Substitutions in an antibody Fv directed at carbon monoxide dehydrogenase

The target was bacterial carbon monoxide dehydrogenase, possibly a single domain of it.

Target sequence: MKLSATYQLAATREKVFASITDPAVLQRCIDGCEKMLKTSEDSYDAHLRIGVAGLKGNYVGKVQLKDKKPPESYTLILEGKGGPGFVKGTAQIQLIAKTDQTELCCNADVQVGGLIAAIGSRLIEATAKKMMDDFFKKFAQQISTS

Starting Fv, with heavy (H:) and light (L:) chains each numbered sequentially: VH: QVQLQESGPGLVKPSETLSLTCTVSGFSIDDDILHWVRQAPGKGLEWLGVIYQGGIRVYNTPFTSRLTISVDTSKNQFSLKLSSVTAADTAVYYCARLPDDDINHWGQGTLVTVSS VL: EIVLTQSPDFQSVTPKEKVTITCRASQSVMDFLHWYQQKPDQSPKLLIKHAYERASGIPSRFSGSGSGTDFTLTINSLEAEDAATYYCQQSYSANATFGQGTKLEIK

Predicted structure:
């Protein structure tokens, strides 16, 4: 499943890059994230409680950053597993400078398995898109208040 | 304490519908994942299907035309109906929670014999 | 459909020996492979989840390993009470499947 979205952020690319790799920022911006622990320079373990129908449950997630080219791009490797199944994906993030803003382009490729796959591709896509939009909405609020 | 208990008739005639109930205590089935598994005498475990969150159902392919799994949340029960049974459907039937973060429980199983 | 093939189907074993049971998947299931023990006239009991994580209350003589398509359940020092049938099960797909089982008997 492929997802693409673009977001306008009221911050420099440097501030965006620094903030999006901060585990405290990530924990605040991910709905249901109870714990975000840095396990290495570019890796994080997350504990999430998800309440979305078809996906409800406790999940253990892993996030890795690769191919970093600060302040303009990086790749995220995402894994999550819980009782209903698993989610695995990659996201290509590009930051484009605009006058007083940063345009963040996200291109993700996501695989789901177990019982999660049974809820149907349209609902999975809509839910994934909503979760991504909600994250970046909170993130935009987080980085613009300083 | 979590418990699962199967109930229903032990004998079913060929061509009729096998009907079983799993009564759940110690948690609510509204938000959980519940499976049916069977085992013919002397044979291995055979997964039949699952129901979870909002009535989402997945059935093992050979059973898609004969199997119905349903839930009654007011009674904290879920059920299995298998239509057009033959002697090949003689088995011990289990309701179960397969691997989850916190809970893995199987009912005691109930033998259903299909015989004239 | 993901087919799980266990080996051996049957093994006669001596107490205190090391026993190895394998499970091969027809396609990768990553680490979403689980092991169960079933004693005669009893319900199955979870031993190992996610290839290597022992379930609560399971003795340390039981261990699991593997990833992808090839998985192993090991009993390092067999006890008489370990005589049972063992099953692998995958949760990688929505349509779960079990292996055909491996029966262990005491010599």
């Amino acid at each position: 499943m492929k997802l693409s979205a673009t977001y306008q952020l009221a911050a420099t690319r440097e501030k965006v890059f620094a903030s999006i790799t901060d585990p405290a920022v990530l924990q605040r911006c991910i709905d249901g994230c109870e714990k975000m622990l840095k396990t290495s320079e570019d890796s994080y373990d997350a504990h999430l409680r998800i309440g979305v129908a078809g996906l409800k449950g406790n999940y253990v997630g892993k996030v890795q950053l690769k191919d970093k080219k600060p302040p303009e791009s990086y790749t995220l490797i995402l894994e999550g597993k819980g009782g209903p199944g698993f989610v695995k994906g990659t996201a290509q993030i590009q930051l484009i400078a605009k006058t007083d803003q940063t345009e963040l382009c996200c291109n993700a490729d996501v695989q789901v398995g177990g019982l999660i796959a049974a809820i149907g591709s349209r609902l999975i896509e809509a839910t994934a898109k909503k979760m991504m939009d909600d994250f970046f909405k909170k993130f935009a609020q987080q980085i613009s208040t300083s | 304490q979590v418990q699962l208990q199967e109930s229903g008739p032990g004998l079913v005639k060929p061509s009729e519908t096998l009907s079983l109930t799993c009564t759940v205590s110690g948690f609510s089935i509204d938000d959980d994942i519940l499976h049916w598994v069977r085992q013919a005498p002397g044979k291995g475990l055979e997964w039949l299907g699952v129901i979870y969150q909002g009535g989402i159902r997945v059935y093992n392919t050979p059973f898609t035309s004969r199997l119905t799994i349903s839930v009654d949340t007011s009674k904290n029960q879920f059920s299995l109906k298998l239509s057009s049974v033959t002697a090949a459907d003689t088995a011990v039937y289990y309701c179960a929670r397969l691997p989850d973060d916190d809970i893995n429980h199987w009912g005691q199983g109930t033998l259903v014999t299909v015989s004239s | 459909e993901i087919v799980l093939t266990q080996s051996p189907d049957f093994q006669s074993v001596t107490p205190k020996e090391k026993v190895t049971i394998t499970c091969r998947a027809s396609q990768s299931v990553m680490d979403f492979l689980h092991w169960y023990q079933q004693k005669p006239d009893q319900s199955p009991k979870l031993l190992i989840k996610h290839a290597y994580e022992r379930a609560s209350g399971i003795p340390s003589r039981f261990s699991g390993s593997g990833s992808g398509t090839d998985f192993t359940l090991t009993i390092n020092s067999l006890e008489a009470e370990d005589a049972a049938t063992y099953y692998c099960q995958q949760s990688y797909s929505a349509n779960a499947t079990f292996g055909q089982g491996t029966k262990l008997e005491i010599k």

Nothing was measured experimentally, and all structures and effects on binding were computed predictions.

The first design combined H:Gln53 to Leu with L:Ala55 to Glu, and its predicted affinity stood far below that of the starting Fv, the initial reference. In CDR-H2, H:Gln53 had hydrogen-bonded to the backbone of target Gly54, Leu55 and Lys56, which a leucine side chain cannot do. L:Ala55 had made no stable contact. The variant could not be placed reliably on the target, and neither substitution could be blamed individually.

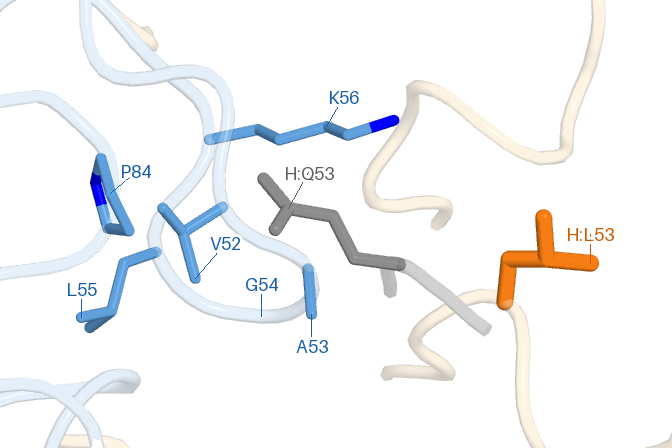
H:Gln53 to Leu beside target Gly54, Leu55 and Lys56, with the old side chain in gray, the new one in orange and target residues in blue. Throughout, dashed lines are the polar contacts of just the one model drawn; the text follows the consensus of the predictions, so the two can differ.

With H:Tyr52 to Met and H:Gln53 to Asp on the binder, computed affinity roughly matched the reference, which was retained. Methionine kept the tyrosine's packing against target Leu115 but lost its hydrogen bond to that backbone and its contact with target Gly54. Aspartate bonded only to the backbone of target Gly54. The full hydrogen-bond network of CDR-H2 therefore seemed dispensable, at least in this pairing.

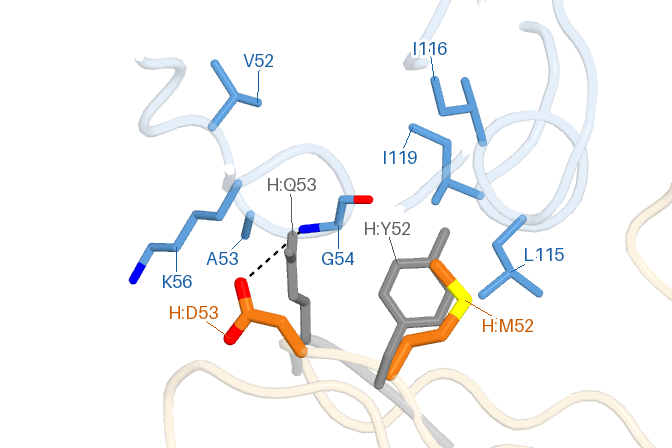
H:Tyr52 to Met and H:Gln53 to Asp, with target Gly54, Lys56 and Leu115.

H:Ile33 to Phe appeared highly detrimental to predicted binding. The CDR-H1 isoleucine had rested against target Pro84 and Leu115, whereas the variant gave no dependable bound structure. An aromatic ring was probably too bulky for this nonpolar site.

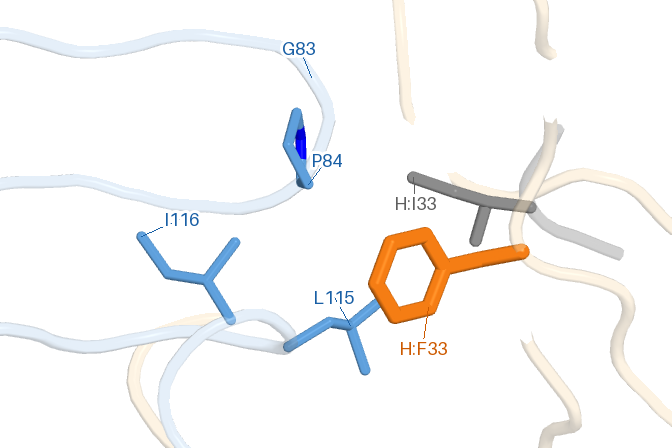
H:Ile33 to Phe near target Pro84 and Leu115.

H:Pro99 to Thr with H:Asp101 to Met, both in CDR-H3, led to a predicted affinity gain. H:99 only grazed target Gly83 before and after. The aspartate had made marginal contacts, but methionine packed against target Gly83 and Gly85, and H:Leu98 also came to rest on that Gly83. Glycines leave the backbone exposed, which plausibly suited a flexible nonpolar side chain better than a carboxylate. The substitutions were not tested separately, and both entered the reference.

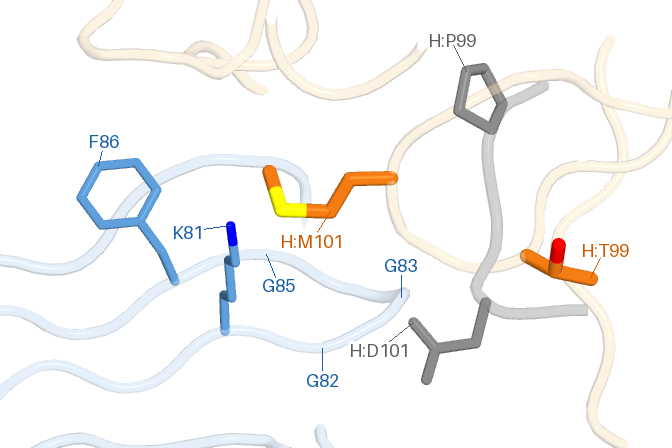
H:Pro99 to Thr and H:Asp101 to Met near target Gly83 and Gly85, with the old binder superimposed on the new pose.

When the binder took on L:Met30 to Asp, the result was an improvement in modelled binding. The CDR-L1 methionine had lain against target Phe86 and Lys88, and aspartate exchanged this packing for a salt bridge to the lysine. Charge pairing was apparently worth more here than nonpolar contact. The substitution was carried forward.

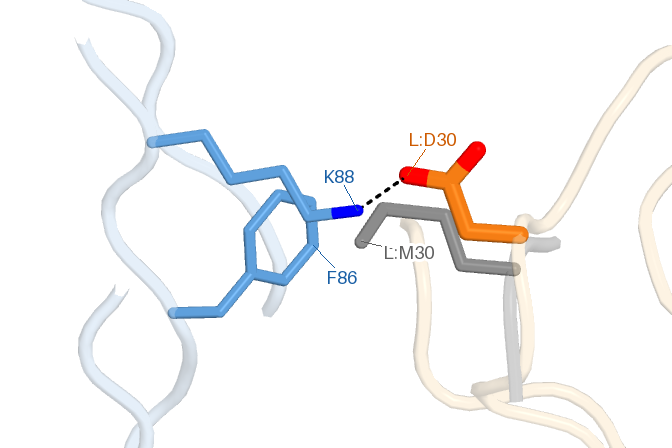
L:Met30 to Asp with target Phe86 and Lys88.

Predicted affinity after H:Val50 to Ile stood far below that of the reference. Both side chains contacted target Leu115, but neighbouring H:Tyr52 lost its packing and hydrogen bond there and met target Ile119 instead. H:Met101 gained contact with target Gly82. The extra carbon may have crowded a close fit between CDR-H2 and the target helix bearing Leu115.

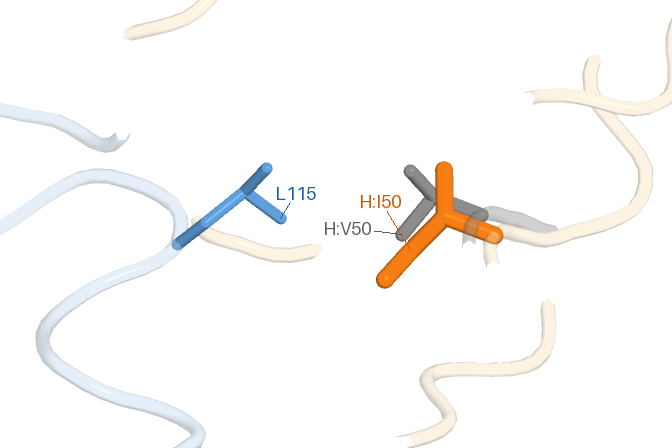
H:Val50 to Ile beside target Leu115.

With L:Ser91 to Phe and L:Tyr92 to Gln in CDR-L3, computed affinity decreased sharply relative to the reference. Despite its size, phenylalanine only brushed the target, as serine had. Glutamine preserved the packing on target Phe86 and the backbone bond to target Gly114, but not the tyrosine's hydrogen bond to target Gln111. L:Ala94 also lost its backbone bond to target Gly114. Either the added bulk or the removal of tyrosine could have been responsible.

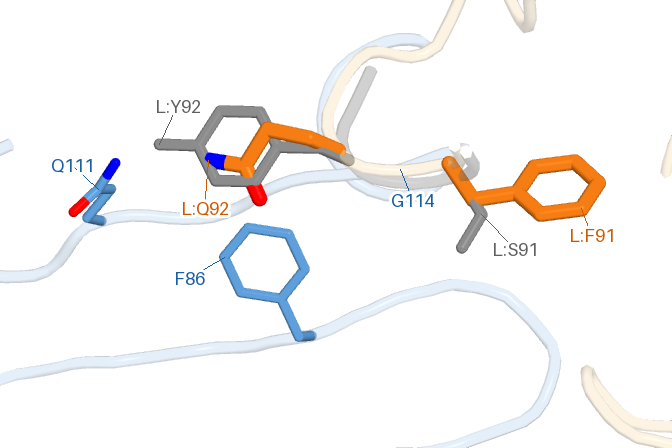
L:Ser91 to Phe and L:Tyr92 to Gln, with target Phe86, Gln111 and Gly114.

H:Tyr52 to Phe appeared inconsequential for predicted binding and was not kept. Removing the hydroxyl eliminated hydrogen bonds to the backbone of target Gly54 and Leu115, and packing persisted only on the leucine. As with the earlier methionine, this suggested that nonpolar contact with target Leu115 was the position's main contribution.

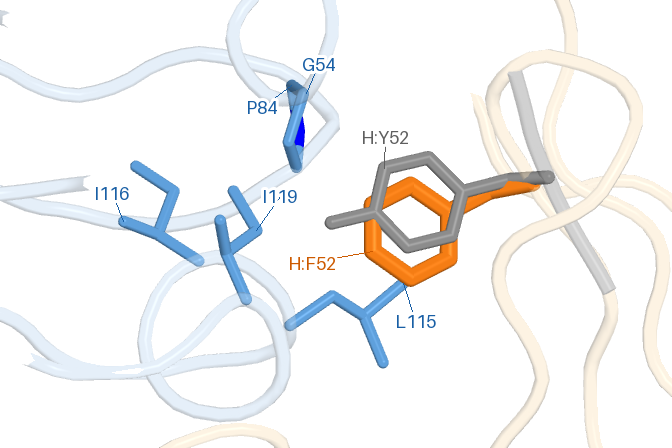
H:Tyr52 to Phe near target Gly54 and Leu115.

L:Ser93 to Gln with L:Ala94 to Tyr gave approximate parity in predicted affinity, leaving the reference unchanged. L:93 remained at the fringe of target Gly114. Tyrosine kept the alanine's contact with target Leu115 and reached target Ala118, but the backbone bond to target Gly114 disappeared. These changes may have offset each other.

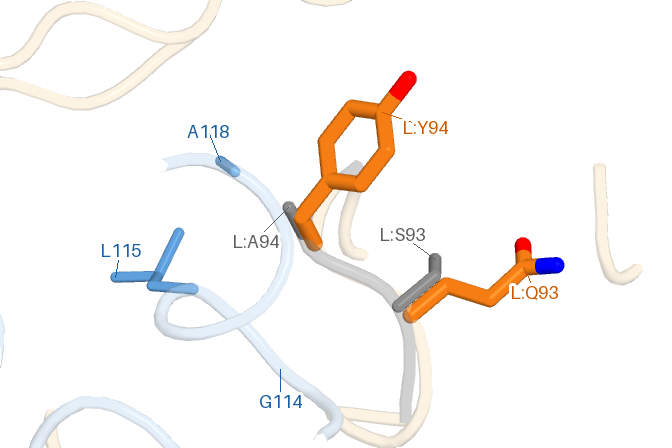
L:Ser93 to Gln and L:Ala94 to Tyr, with target Gly114, Leu115 and Ala118.

When the binder took on H:Val50 to Leu and L:Tyr92 to Asn, the result was a large loss of modelled binding. Leucine still touched target Leu115, but H:Tyr52 lost its hydrogen bond there, and H:Gln53 lost packing on target Gly54 and its bond to target Leu55. Asparagine retained the contacts with target Phe86 and Gly114 but not Gln111. Both changes echoed earlier designs, consistent with crowding at H:50, a preference for tyrosine at L:92, or both.

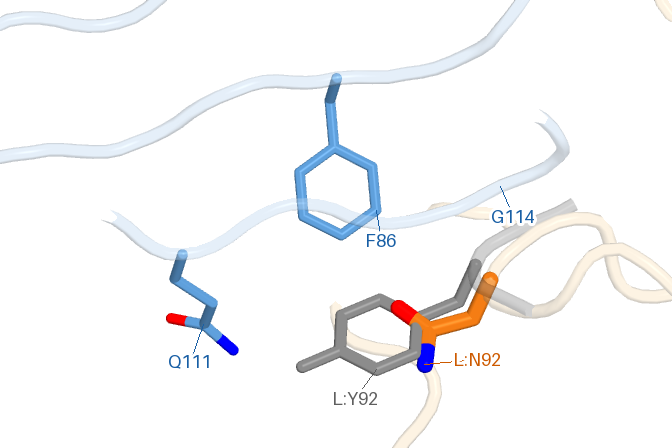
L:Tyr92 to Asn with target Phe86, Gln111 and Gly114.

Predicted affinity after L:Asp31 to Glu stood above that of the reference. The aspartate had scarcely reached target Lys81. The longer glutamate packed against it and formed salt bridges with both it and target Lys88, while L:Phe32 gained contact with the latter. The added reach seemingly outweighed the nearby like charge of target Glu79, and this design became the reference.

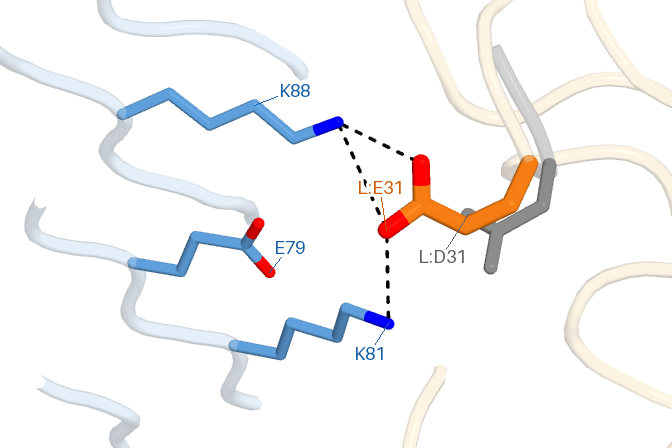
L:Asp31 to Glu among target Glu79, Lys81 and Lys88.

With L:Ala94 to Met on the binder, computed affinity was about level with the reference. Methionine extended the packing from target Leu115 to Ala117 and Ala118 in the same helix. Elsewhere, target Lys81 lost its contacts with L:Glu31 and paired with L:Glu53 instead. The broader helix contact brought no clear net benefit, and the reference was retained.

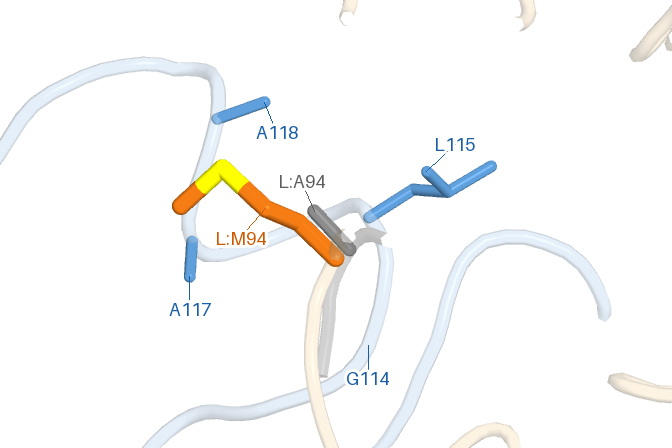
L:Ala94 to Met beside target Leu115, Ala117 and Ala118.

H:Leu98 to Gln together with L:Ala94 to Met appeared beneficial to predicted binding, and both were adopted. H:Leu98 had no persistent contact in the reference, whereas glutamine hydrogen-bonded to the backbone of target Gly83. H:Met101 gained a backbone bond to the same glycine and packing on target Gly85. L:Met94 again covered the helix, and L:His50 met target Lys81, although L:Glu31 left that lysine and H:Ile33 left target Leu115. Since L:Met94 alone had been neutral, the gain probably depended on glutamine anchoring CDR-H3, possibly in concert with the methionine.

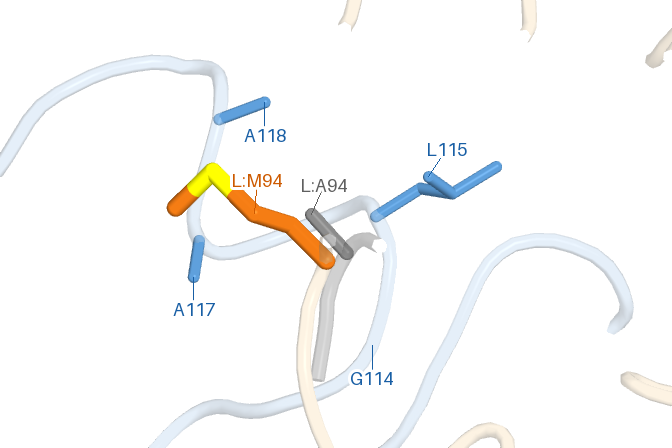
L:Ala94 to Met in the paired design, with target Leu115, Ala117 and Ala118.

H:Met101 to Phe led to a large predicted affinity loss. The ring kept the methionine's contacts with target Lys81, Gly85 and Phe86 and added target Gly82, while H:Ile33 regained target Leu115. However, the backbone bond from H:101 to target Gly83 was lost. The rigid ring may have held the main chains apart where methionine let them meet.

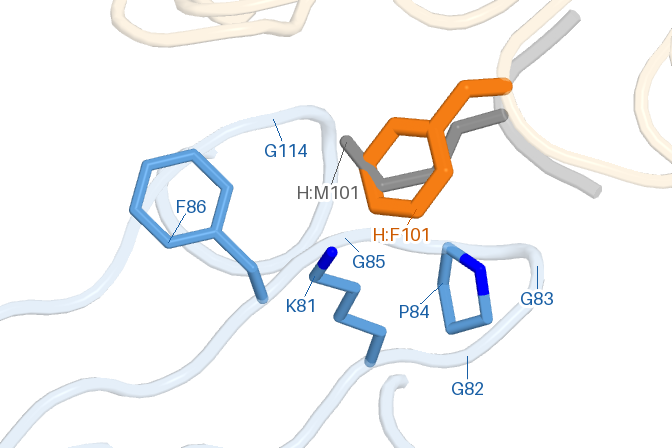
H:Met101 to Phe against the target segment from Lys81 to Phe86.

The best design carried H:Gln98, H:Thr99, H:Met101, L:Asp30, L:Glu31 and L:Met94, and was predicted to bind far better than the starting Fv, with a confidently modelled interface.

Its sequence was: VH: QVQLQESGPGLVKPSETLSLTCTVSGFSIDDDILHWVRQAPGKGLEWLGVIYQGGIRVYNTPFTSRLTISVDTSKNQFSLKLSSVTAADTAVYYCARQTDMDINHWGQGTLVTVSS VL: EIVLTQSPDFQSVTPKEKVTITCRASQSVDEFLHWYQQKPDQSPKLLIKHAYERASGIPSRFSGSGSGTDFTLTINSLEAEDAATYYCQQSYSMNATFGQGTKLEIK

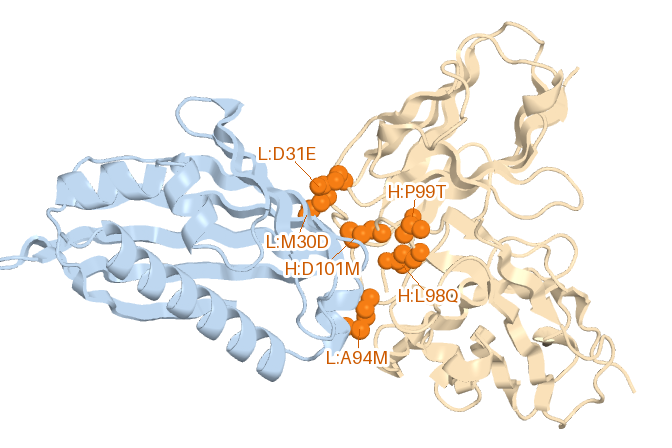
The final complex, with the target in pale blue, the binder in pale orange and side chains that differ from the start as orange spheres.

Overall, the predictions favored a binder that met the target's glycine-rich segment around Gly83 with a hydrogen-bonding glutamine at H:98 and a flexible methionine at H:101. They favored acidic residues at L:30 and L:31 facing target Lys88, alongside L:Phe32 and L:Tyr92 on target Phe86. Target Leu115 was best served by nonpolar contact, with a compact valine at H:50 and more latitude at H:52 and L:94. H:Ile33 covered target Pro84, H:Asp31 paired with target Lys56, and a polar residue at H:53 engaged the adjoining backbone. The predictions disfavored enlarging H:33 or H:50 and placing phenylalanine at H:101. Leucine at H:53, glutamate at L:55, phenylalanine at L:91 and replacement of L:Tyr92 also warranted caution, although each was tested only alongside another substitution.